The target is the phosphopantetheine attachment site from Alphaproteobacteria.

Target sequence: MPAHDLTPRRCWDALLEAVTEILDDLGEEPGDMTRQTQINADLGLSSVEAIHLAITLENRLHIALRFEDLAVRDGDYVDDLALGEIHDFVLKSADIAVEAE

Starting antibody Fv, numbered sequentially along each chain: VH: EVQLVESGGGLVQPGGSLRLSCAASGYTFSNYFINWVRQAPGKGLEWVGWISPRNGRTTYAADFKRRFTFSLDTSKSTAYLQMNSLRAEDTAVYYCAKASGRPYSSGSGISVWGQGTLVTVSS VL: DIQLTQSPSSLSASVGDRVTITCSASQDIIEDLNWYQQKPGKAPKVLIYFADDLYSGVPSRFSGSGSGTDFTLTISSLQPEDFATYYCQQTYDAPWTFGQGTKVEIK

Modelled complex:
């Protein structure tokens, strides 16, 4: 599927599917997945799984995701990432317009 | 059947305290955030916040951070809302509600609501 | 905080009418907008997630549309049981917020 046909909904669905697959591989049942759900604190994903998630999204969405741009803020690694932050990053990386204007 | 049952509402004087309970059943309690939402008589819905039963992590709307505290008893599948320094404007029906489920939810939100419990703050 | 403004605040309509309710967000919330129905004396219940995804068991006469800042709930043919107050809700950022509500009265 071409990357330039992506919508915010398709990117969100792909994110949830990728997270679900990683949790399934870990033997975990997925729970609540909102924009405020944190991948480490709420879902138990480590930095290894976060890198795996980024790679899975790159492959499924056919986009380039620079994990460093997501995981580093002001020169320091972030403590955790919310699914909404990851979604916003995916949309930005895919050059998807998120404003109605 | 998924059910949430609030209790602990009643009449309390301004400055007083009250603890509400939310007993949950019919689903895996630890997997879904418990939301608290209130509705003053004749008014709209106001989100108070949520707590994760998995790890105890909480988020509060700003107006409630200092006076309201969420807690859990996971052995009883129960969430609590401790309200302190109550004011007349806190008079409302208080709902607890289960967040939407994965894997077939395409969004975030609230899937199941309790019946509500009335808190009246009056002299 | 993200403010949601519903329009109209109330309306009266006849059985069979097409009813449209709008919800405007103070910033872009993508499609993270839900719709709820509340009947007097009852807890709200969910109708639509993510702007247009109809919750299981909700009648197909209900539909949602919109993205960004402007969203619409439509009831294609109003039924007597649709007398209720309708709320939009955003889940884009905490605090989660609701619109002020739209009361639908059946003539």
């Amino acid at each position: 599927m071409p990357a330039h046909d992506l919508t915010p909904r398709r990117c969100w669905d792909a994110l949830l599917e990728a997270v679900t697959e990683i949790l399934d591989d870990l033997g975990e049942e997925p729970g609540d997945m909102t924009r405020q759900t944190q991948i480490n604190a709420d879902l138990g994903l480590s930095s290894v799984e976060a890198i795996h998630l980024a790679i899975t999204l790159e492959n499924r969405l056919h986009i380039a995701l620079r994990f460093e741009d997501l995981a580093v803020r002001d020169g320091d690694y972030v403590d955790d990432l919310a699914l909404g932050e990851i979604h916003d990053f995916v949309l930005k990386s895919a050059d998807i317009a998120v404003e109605a204007e | 059947e998924v059910q949430l049952v609030e209790s602990g509402g009643g009449l309390v004087q301004p400055g007083g305290s009250l603890r509400l309970s939310c007993a949950a059943s019919g689903y895996t309690f630890s997997n879904y955030f418990i939301n608290w939402v209130r509705q003053a008589p004749g008014k709209g819905l106001e989100w108070v916040g949520w707590i994760s039963p998995r790890n105890g992590r909480t988020t509060y709307a700003a107006d409630f951070k200092r006076r309201f505290t969420f807690s859990l008893d996971t052995s009883k599948s129960t969430a609590y809302l401790q309200m302190n320094s109550l004011r007349a404007e806190d008079t409302a029906v208080y709902y607890c509600a289960k967040a939407s489920g994965r894997p077939y939810s395409s969004g975030s939100g609230i899937s199941v609501w309790g019946q509500g419990t009335l808190v009246t703050v009056s002299s | 905080d993200i403010q949601l403004t519903q329009s109209p605040s109330s309306l009266s309509a006849s059985v069979g009418d097409r009813v449209t309710i709008t919800c405007s967000a103070s910033q872009d919330i993508i499609e993270d907008l839900n719709w709820y129905q509340q009947k007097p004396g009852k807890a709200p219940k969910v109708l639509i997630y993510f702007a247009d995804d109809l919750y299981s068991g909700v009648p197909s006469r209900f539909s949602g549309s919109g993205s960004g800042t402007d969203f619409t709930l439509t009831i294609s043919s109003l039924q007597p049981e649709d007398f209720a107050t309708y709320y939009c809700q955003q889940t884009y950022d905490a605090p989660w917020t609701f619109g002020q509500g739209t009361k639908v009265e059946i003539k």

All structures and binding outcomes here are computed predictions, with no measurements behind them.

## Mutant 1

Problem: Do alanine in place of heavy Ser106 and tryptophan in place of light Asp53 improve complementarity? The serine has no lasting target contact, and the aspartate grazes target Arg9.

Solution: No, predicted binding is far worse than for the starting design, which remains the running best. No reliable bound structure emerges. Trading a negative charge near Arg9 for bulk may be costly, but neither edit can be singled out.

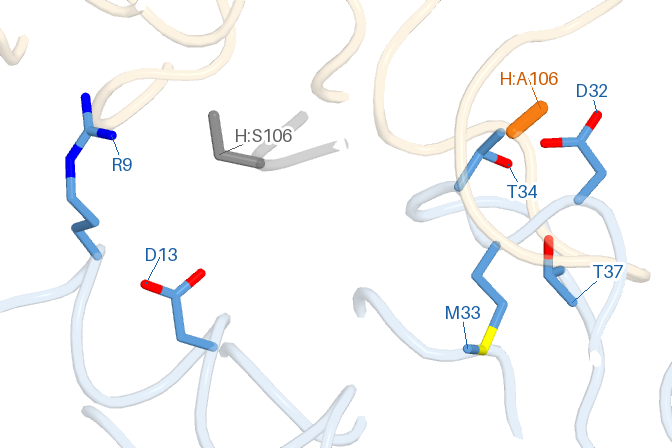
Alanine in place of heavy Ser106, overlaid on the earlier pose near target Arg9, Asp13 and Met33, with the old side chain gray, the new orange and target residues blue. Dashes in these pictures mark polar contacts in a single prediction; the text follows the consensus of the predictions, so the two can differ.

## Mutant 2

Problem: Does phenylalanine in place of light Tyr92 hurt or help? The tyrosine rests against target Arg35, and its backbone hydrogen-bonds to target Arg35 and Gln36.

Solution: Neither, in the prediction, so tyrosine stays. The same contacts persist, suggesting that the hydroxyl contributes little.

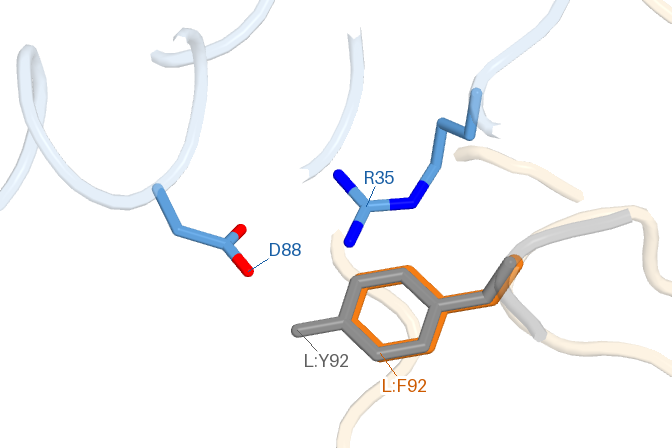
Phenylalanine in place of light Tyr92, with target Arg35 and Asp88.

## Mutant 3

Problem: Light Ile30 lies against target Pro8. Does aspartate in its place strengthen or weaken the complex?

Solution: It greatly weakens the modelled complex and is dropped. The binder's placement becomes uncertain. Proline's nonpolar ring probably offers a carboxylate nothing in return for shedding water.

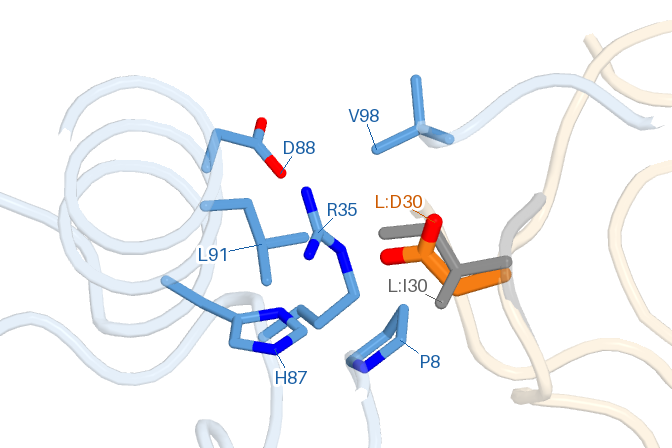
Aspartate in place of light Ile30, with target Pro8, Arg35 and Asp88.

## Mutant 4

Problem: Is tryptophan in place of heavy Arg54 tolerated? The arginine touches target Asp42 and Leu43 and hydrogen-bonds to the Asp42 backbone.

Solution: No, predicted affinity falls steeply, and arginine stays. The new contacts cannot be trusted, but a flexible, positive side chain plausibly suits this acidic spot better than a rigid, neutral ring.

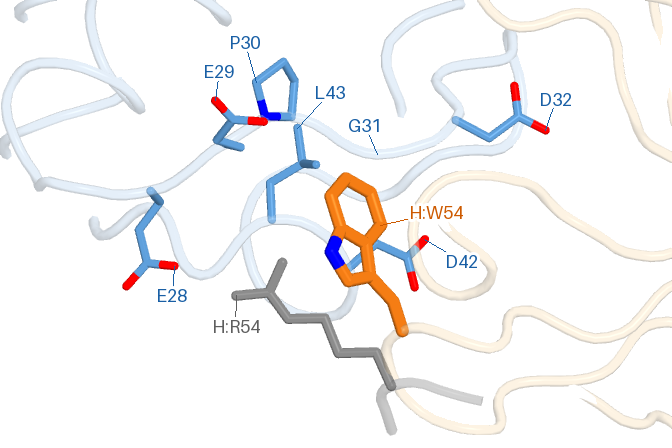
Tryptophan in place of heavy Arg54, with target Glu29, Asp42 and Leu43.

## Mutant 5

Problem: Does glycine in place of heavy Ser106, which has no regular target partner, improve complementarity?

Solution: No, computed binding is about the same, and serine stays. The glycine backbone hydrogen-bonds to target Asp13, while heavy Phe33 loses its packing against target Asp32. The two changes may cancel.

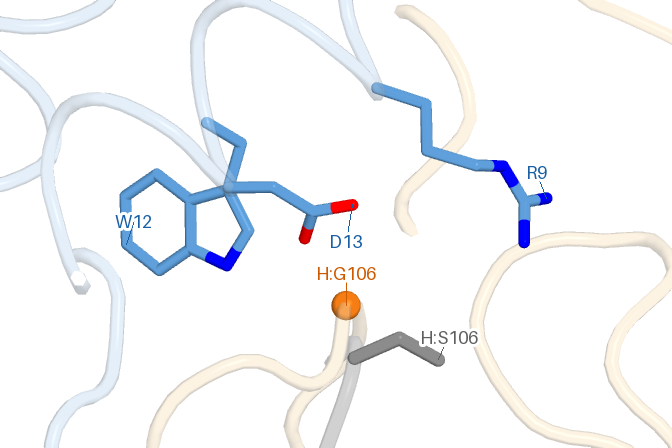
Glycine in place of heavy Ser106, with target Arg9, Trp12 and Asp13.

## Mutant 6

Problem: Do histidine in place of heavy Tyr32 and leucine in place of heavy Ser105 hurt or help? The tyrosine leans on target Asp32, and the serine makes no consistent contact.

Solution: They help predicted binding, and both enter the running best. Histidine keeps the packing and adds a hydrogen bond to target Asp32, while the leucine backbone hydrogen-bonds to target Trp12. The smaller polar ring may suit the aspartate better, though either edit could supply the gain.

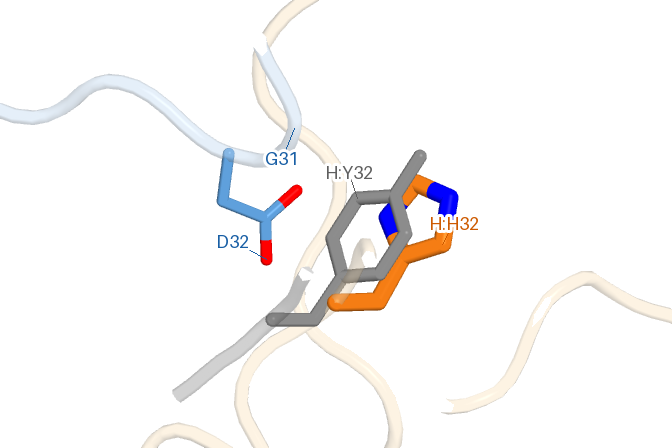
Histidine in place of heavy Tyr32, with target Gly31 and Asp32.

## Mutant 7

Problem: Light Tyr92 now adds a side-chain hydrogen bond with target Arg35 to its earlier contacts. Does phenylalanine in its place strengthen or weaken the complex?

Solution: It is predicted to do neither and is set aside. The extra bond goes, but the packing and backbone bonds, which seem to matter more, survive.

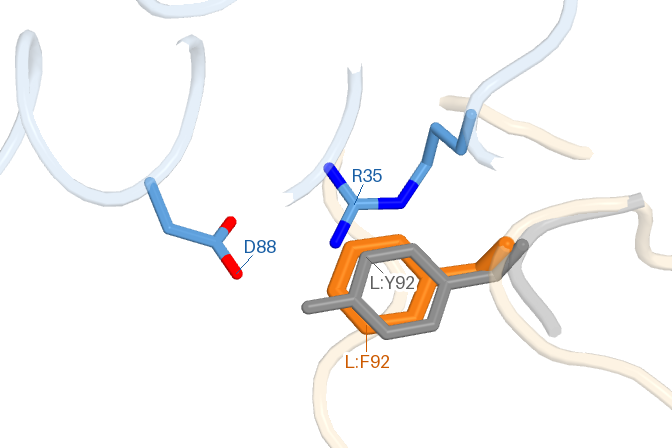
Phenylalanine in place of light Tyr92, beside target Arg35 and Asp88.

## Mutant 8

Problem: Are glutamine in place of heavy Asn31 and tyrosine in place of heavy Arg57 tolerated? The asparagine touches target Gly31 and hydrogen-bonds to target Glu29 and, backbone to backbone, Asp32. The arginine meets target Gln38, salt-bridges Asp42 and hydrogen-bonds to the Gln36 backbone.

Solution: Yes, with expected affinity about unchanged, but neither is kept. Glutamine preserves the hydrogen bonds, tyrosine only brushes Asp42, and heavy Asn55 loses its bond to target Ala41. New contacts may compensate: heavy Pro103 reaches target Asp13, and heavy Leu105 reaches target Pro30 and Met33.

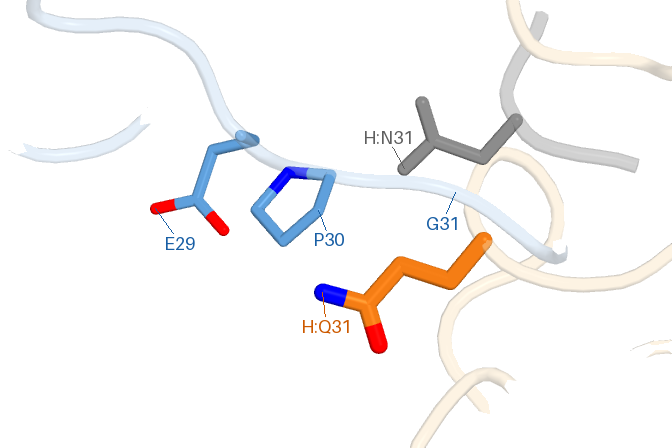
Glutamine in place of heavy Asn31, with target Glu29, Pro30 and Gly31.

## Mutant 9

Problem: Heavy Arg102, in CDR-H3, has no persistent target contact. Does asparagine in its place improve complementarity?

Solution: No, predicted binding worsens sharply, and arginine stays. No dependable pose emerges, and the old contacts do not explain the loss. Longer-range attraction to the acidic target is one possibility.

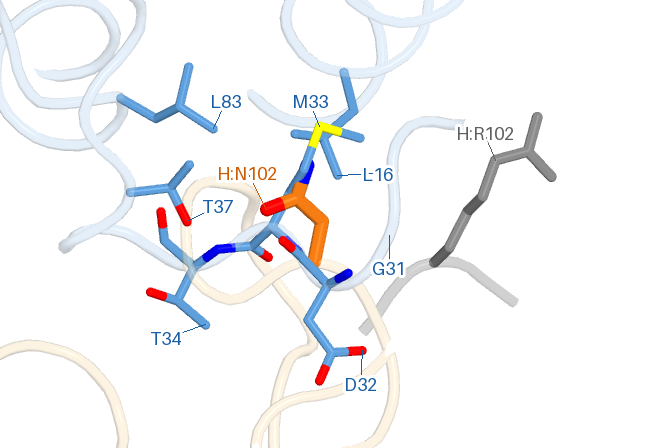
Asparagine in place of heavy Arg102, overlaid on the earlier pose near target Gly31, Asp32 and Met33.

## Mutant 10

Problem: Heavy Asn55 hydrogen-bonds to target Asp42 and the backbone of target Ala41. Does phenylalanine in its place hurt or help?

Solution: Neither, as modelled, so asparagine stays. The ring settles against both residues, and the light Thr91 backbone gains a hydrogen bond to target Gln36. Together these may repay the lost bonds.

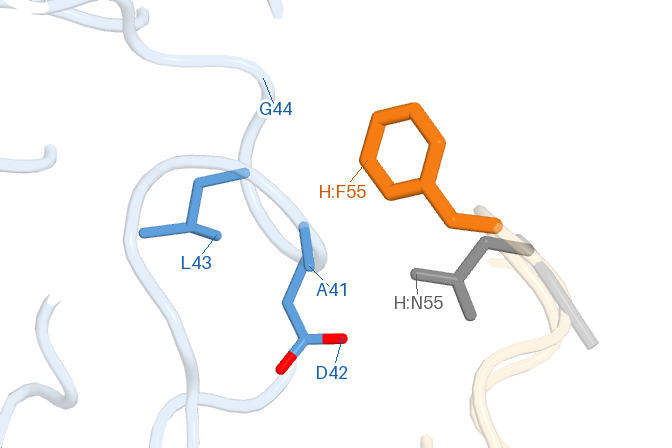
Phenylalanine in place of heavy Asn55, with target Ala41 and Asp42.

## Mutant 11

Problem: Do lysine in place of heavy His32 and asparagine in place of light Asp52 strengthen or weaken the complex? The histidine touches and hydrogen-bonds to target Asp32, and Asp52 salt-bridges target Arg9.

Solution: They severely weaken the predicted complex and are discarded. The binding arrangement is unresolved. Neutral asparagine cannot form the salt bridge, and lysine may fit poorly despite its favorable charge, so either could be responsible.

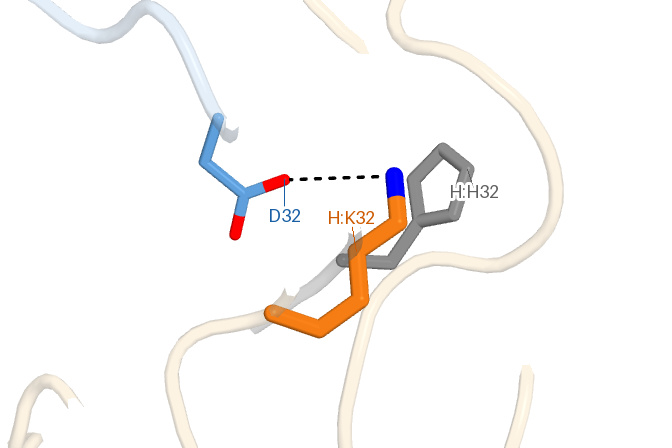
Lysine in place of heavy His32, with target Asp32.

## Mutant 12

Problem: Is asparagine in place of light Asp32, which just grazes target Arg35, tolerated?

Solution: Yes, and predicted affinity even improves, so the edit joins the running best. Asparagine also only grazes Arg35, but the light Thr91 backbone gains a hydrogen bond to target Gln36. Removing the charge may help neighboring residues settle, although that same bond appears in mutant 10 without a net gain.

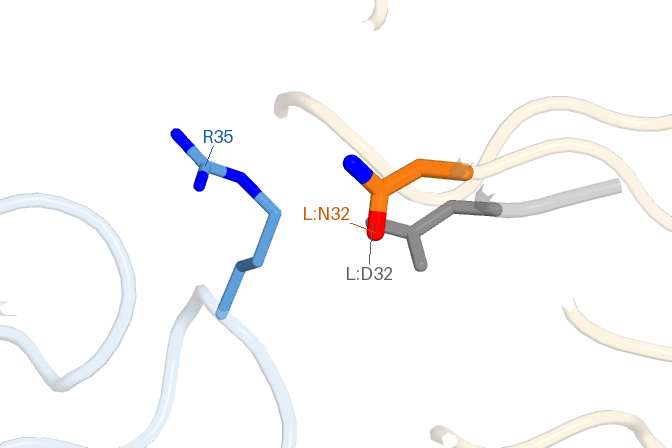
Asparagine in place of light Asp32, with target Arg35.

## Mutant 13

Problem: Do isoleucine in place of heavy Leu105 and asparagine in place of light Thr91 improve complementarity? The leucine now lacks a stable contact, while the threonine backbone bonds to target Gln36.

Solution: No, computed binding hardly changes, and neither is adopted. Isoleucine finds no regular partner, and asparagine merely skims target Arg35 and Gln36. Heavy Trp50 loses its packing with target Gln36, and light Phe50 its backbone bond to target Arg9. The contacts do not explain why these losses cost so little.

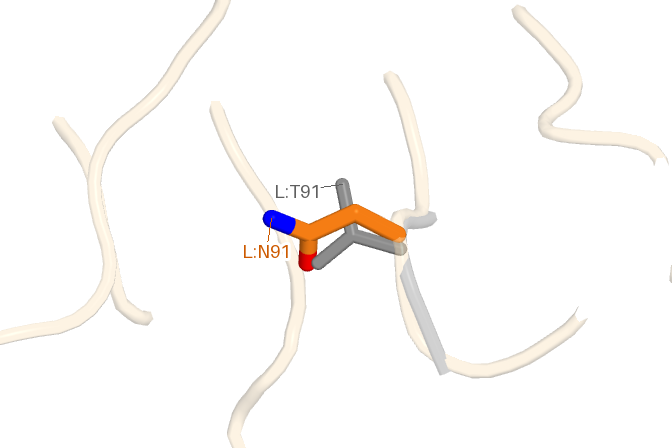
Asparagine in place of light Thr91, with no target residue close enough to draw.

## Mutant 14

Problem: Heavy Ala99 scarcely reaches target Asp32. Does leucine in its place hurt or help?

Solution: It helps predicted binding and enters the running best. Leucine packs against target Asp32, probably filling space that alanine leaves empty. The gain comes despite loss of the light Phe50 backbone bond to target Arg9.

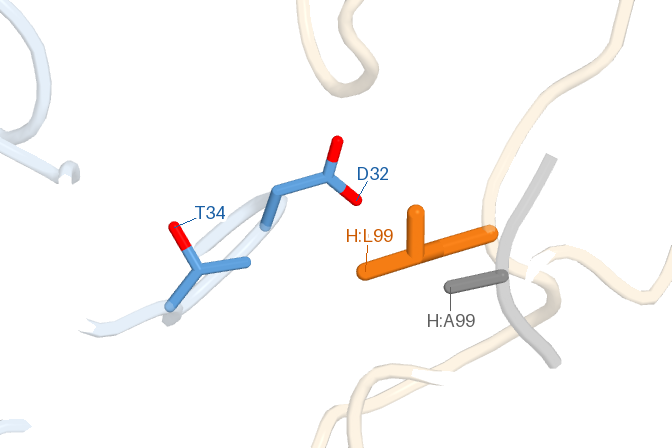
Leucine in place of heavy Ala99, with target Asp32 and Thr34.

## Mutant 15

Problem: Do aspartate in place of light Asn32 and phenylalanine in place of light Tyr92 strengthen or weaken the complex? The asparagine brushes target Arg35, while the tyrosine rests on it and makes backbone bonds to it and target Gln36.

Solution: They weaken the modelled complex, so the running best stands. Both positions keep their contacts, and light Asp28 gains a bond to the backbone of target Glu99, so contacts do not explain the decline. The restored charge is the likelier cause, since it reverses mutant 12, whereas phenylalanine alone makes little difference.

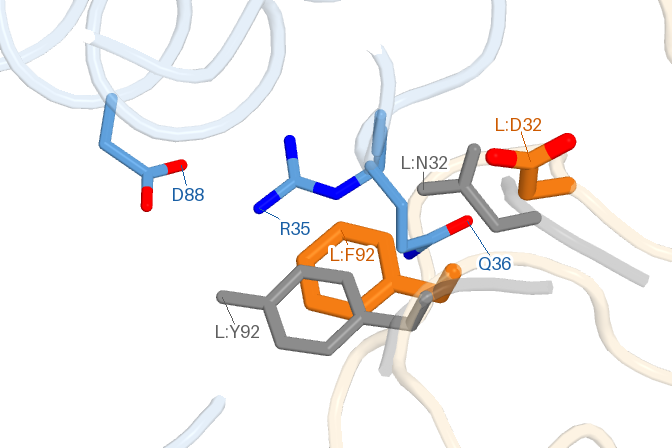
Phenylalanine in place of light Tyr92 and aspartate in place of light Asn32, with target Arg35, Gln36 and Asp88.

## Mutant 16

Problem: Is threonine in place of heavy Ser108, which makes glancing contact with target Thr34, tolerated?

Solution: Yes, with predicted affinity about unchanged, and serine stays. Threonine brushes target Met33. New packing of heavy Pro103 against target Asp32 may offset the lost salt bridge between light Asp52 and target Arg9.

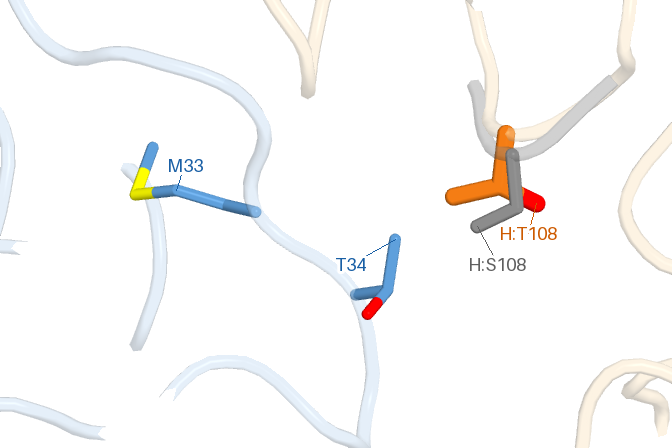
Threonine in place of heavy Ser108, with target Met33 and Thr34.

## What the target wants

The best design overall is mutant 14, carrying heavy His32, Leu99 and Leu105 and light Asn32. It is predicted to bind far better than the start, with a confidently modelled interface.

Final sequence: VH: EVQLVESGGGLVQPGGSLRLSCAASGYTFSNHFINWVRQAPGKGLEWVGWISPRNGRTTYAADFKRRFTFSLDTSKSTAYLQMNSLRAEDTAVYYCAKLSGRPYLSGSGISVWGQGTLVTVSS VL: DIQLTQSPSSLSASVGDRVTITCSASQDIIENLNWYQQKPGKAPKVLIYFADDLYSGVPSRFSGSGSGTDFTLTISSLQPEDFATYYCQQTYDAPWTFGQGTKVEIK

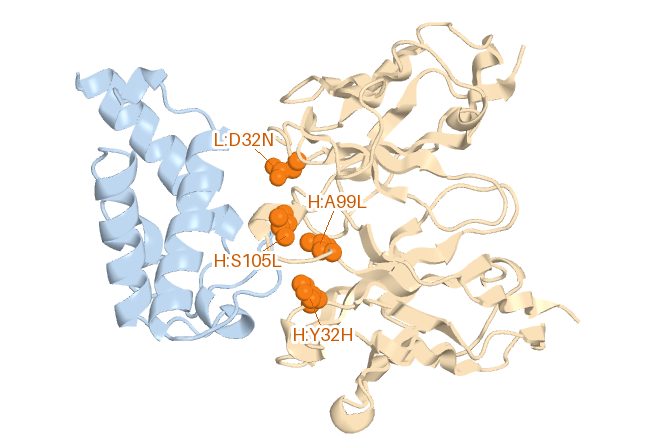
The final complex, with the target pale blue, the binder pale orange and side chains that differ from the start as orange spheres.

Along the target loop from Glu29 to Asp32, the predictions favor hydrogen bonding, close packing and a well-placed positive charge. Heavy Asn31, His32 and Phe33 hydrogen-bond to this loop, Leu99 supplies nonpolar bulk, and Arg102 salt-bridges target Glu29 in the final model. Near target Asp42, they favor keeping heavy Arg54, while heavy positions 55 and 57 appear more forgiving.

On the light chain, they favor nonpolar Ile30 against target Pro8, aromatic Phe50 against target Arg9 and Trp12, and acidic Asp52 and Asp53 paired with that arginine. The target stretch from Thr34 to Gln36 is held by light Trp96, the light Thr91 backbone and either tyrosine or phenylalanine at light position 92, with neutral light Asn32 nearby.

The predictions argue against aspartate at light position 30 or 32, tryptophan at heavy 54 and asparagine at heavy 102. They also disfavor two pairs whose edits remain unseparated: heavy Ala106 with light Trp53, and heavy Lys32 with light Asn52.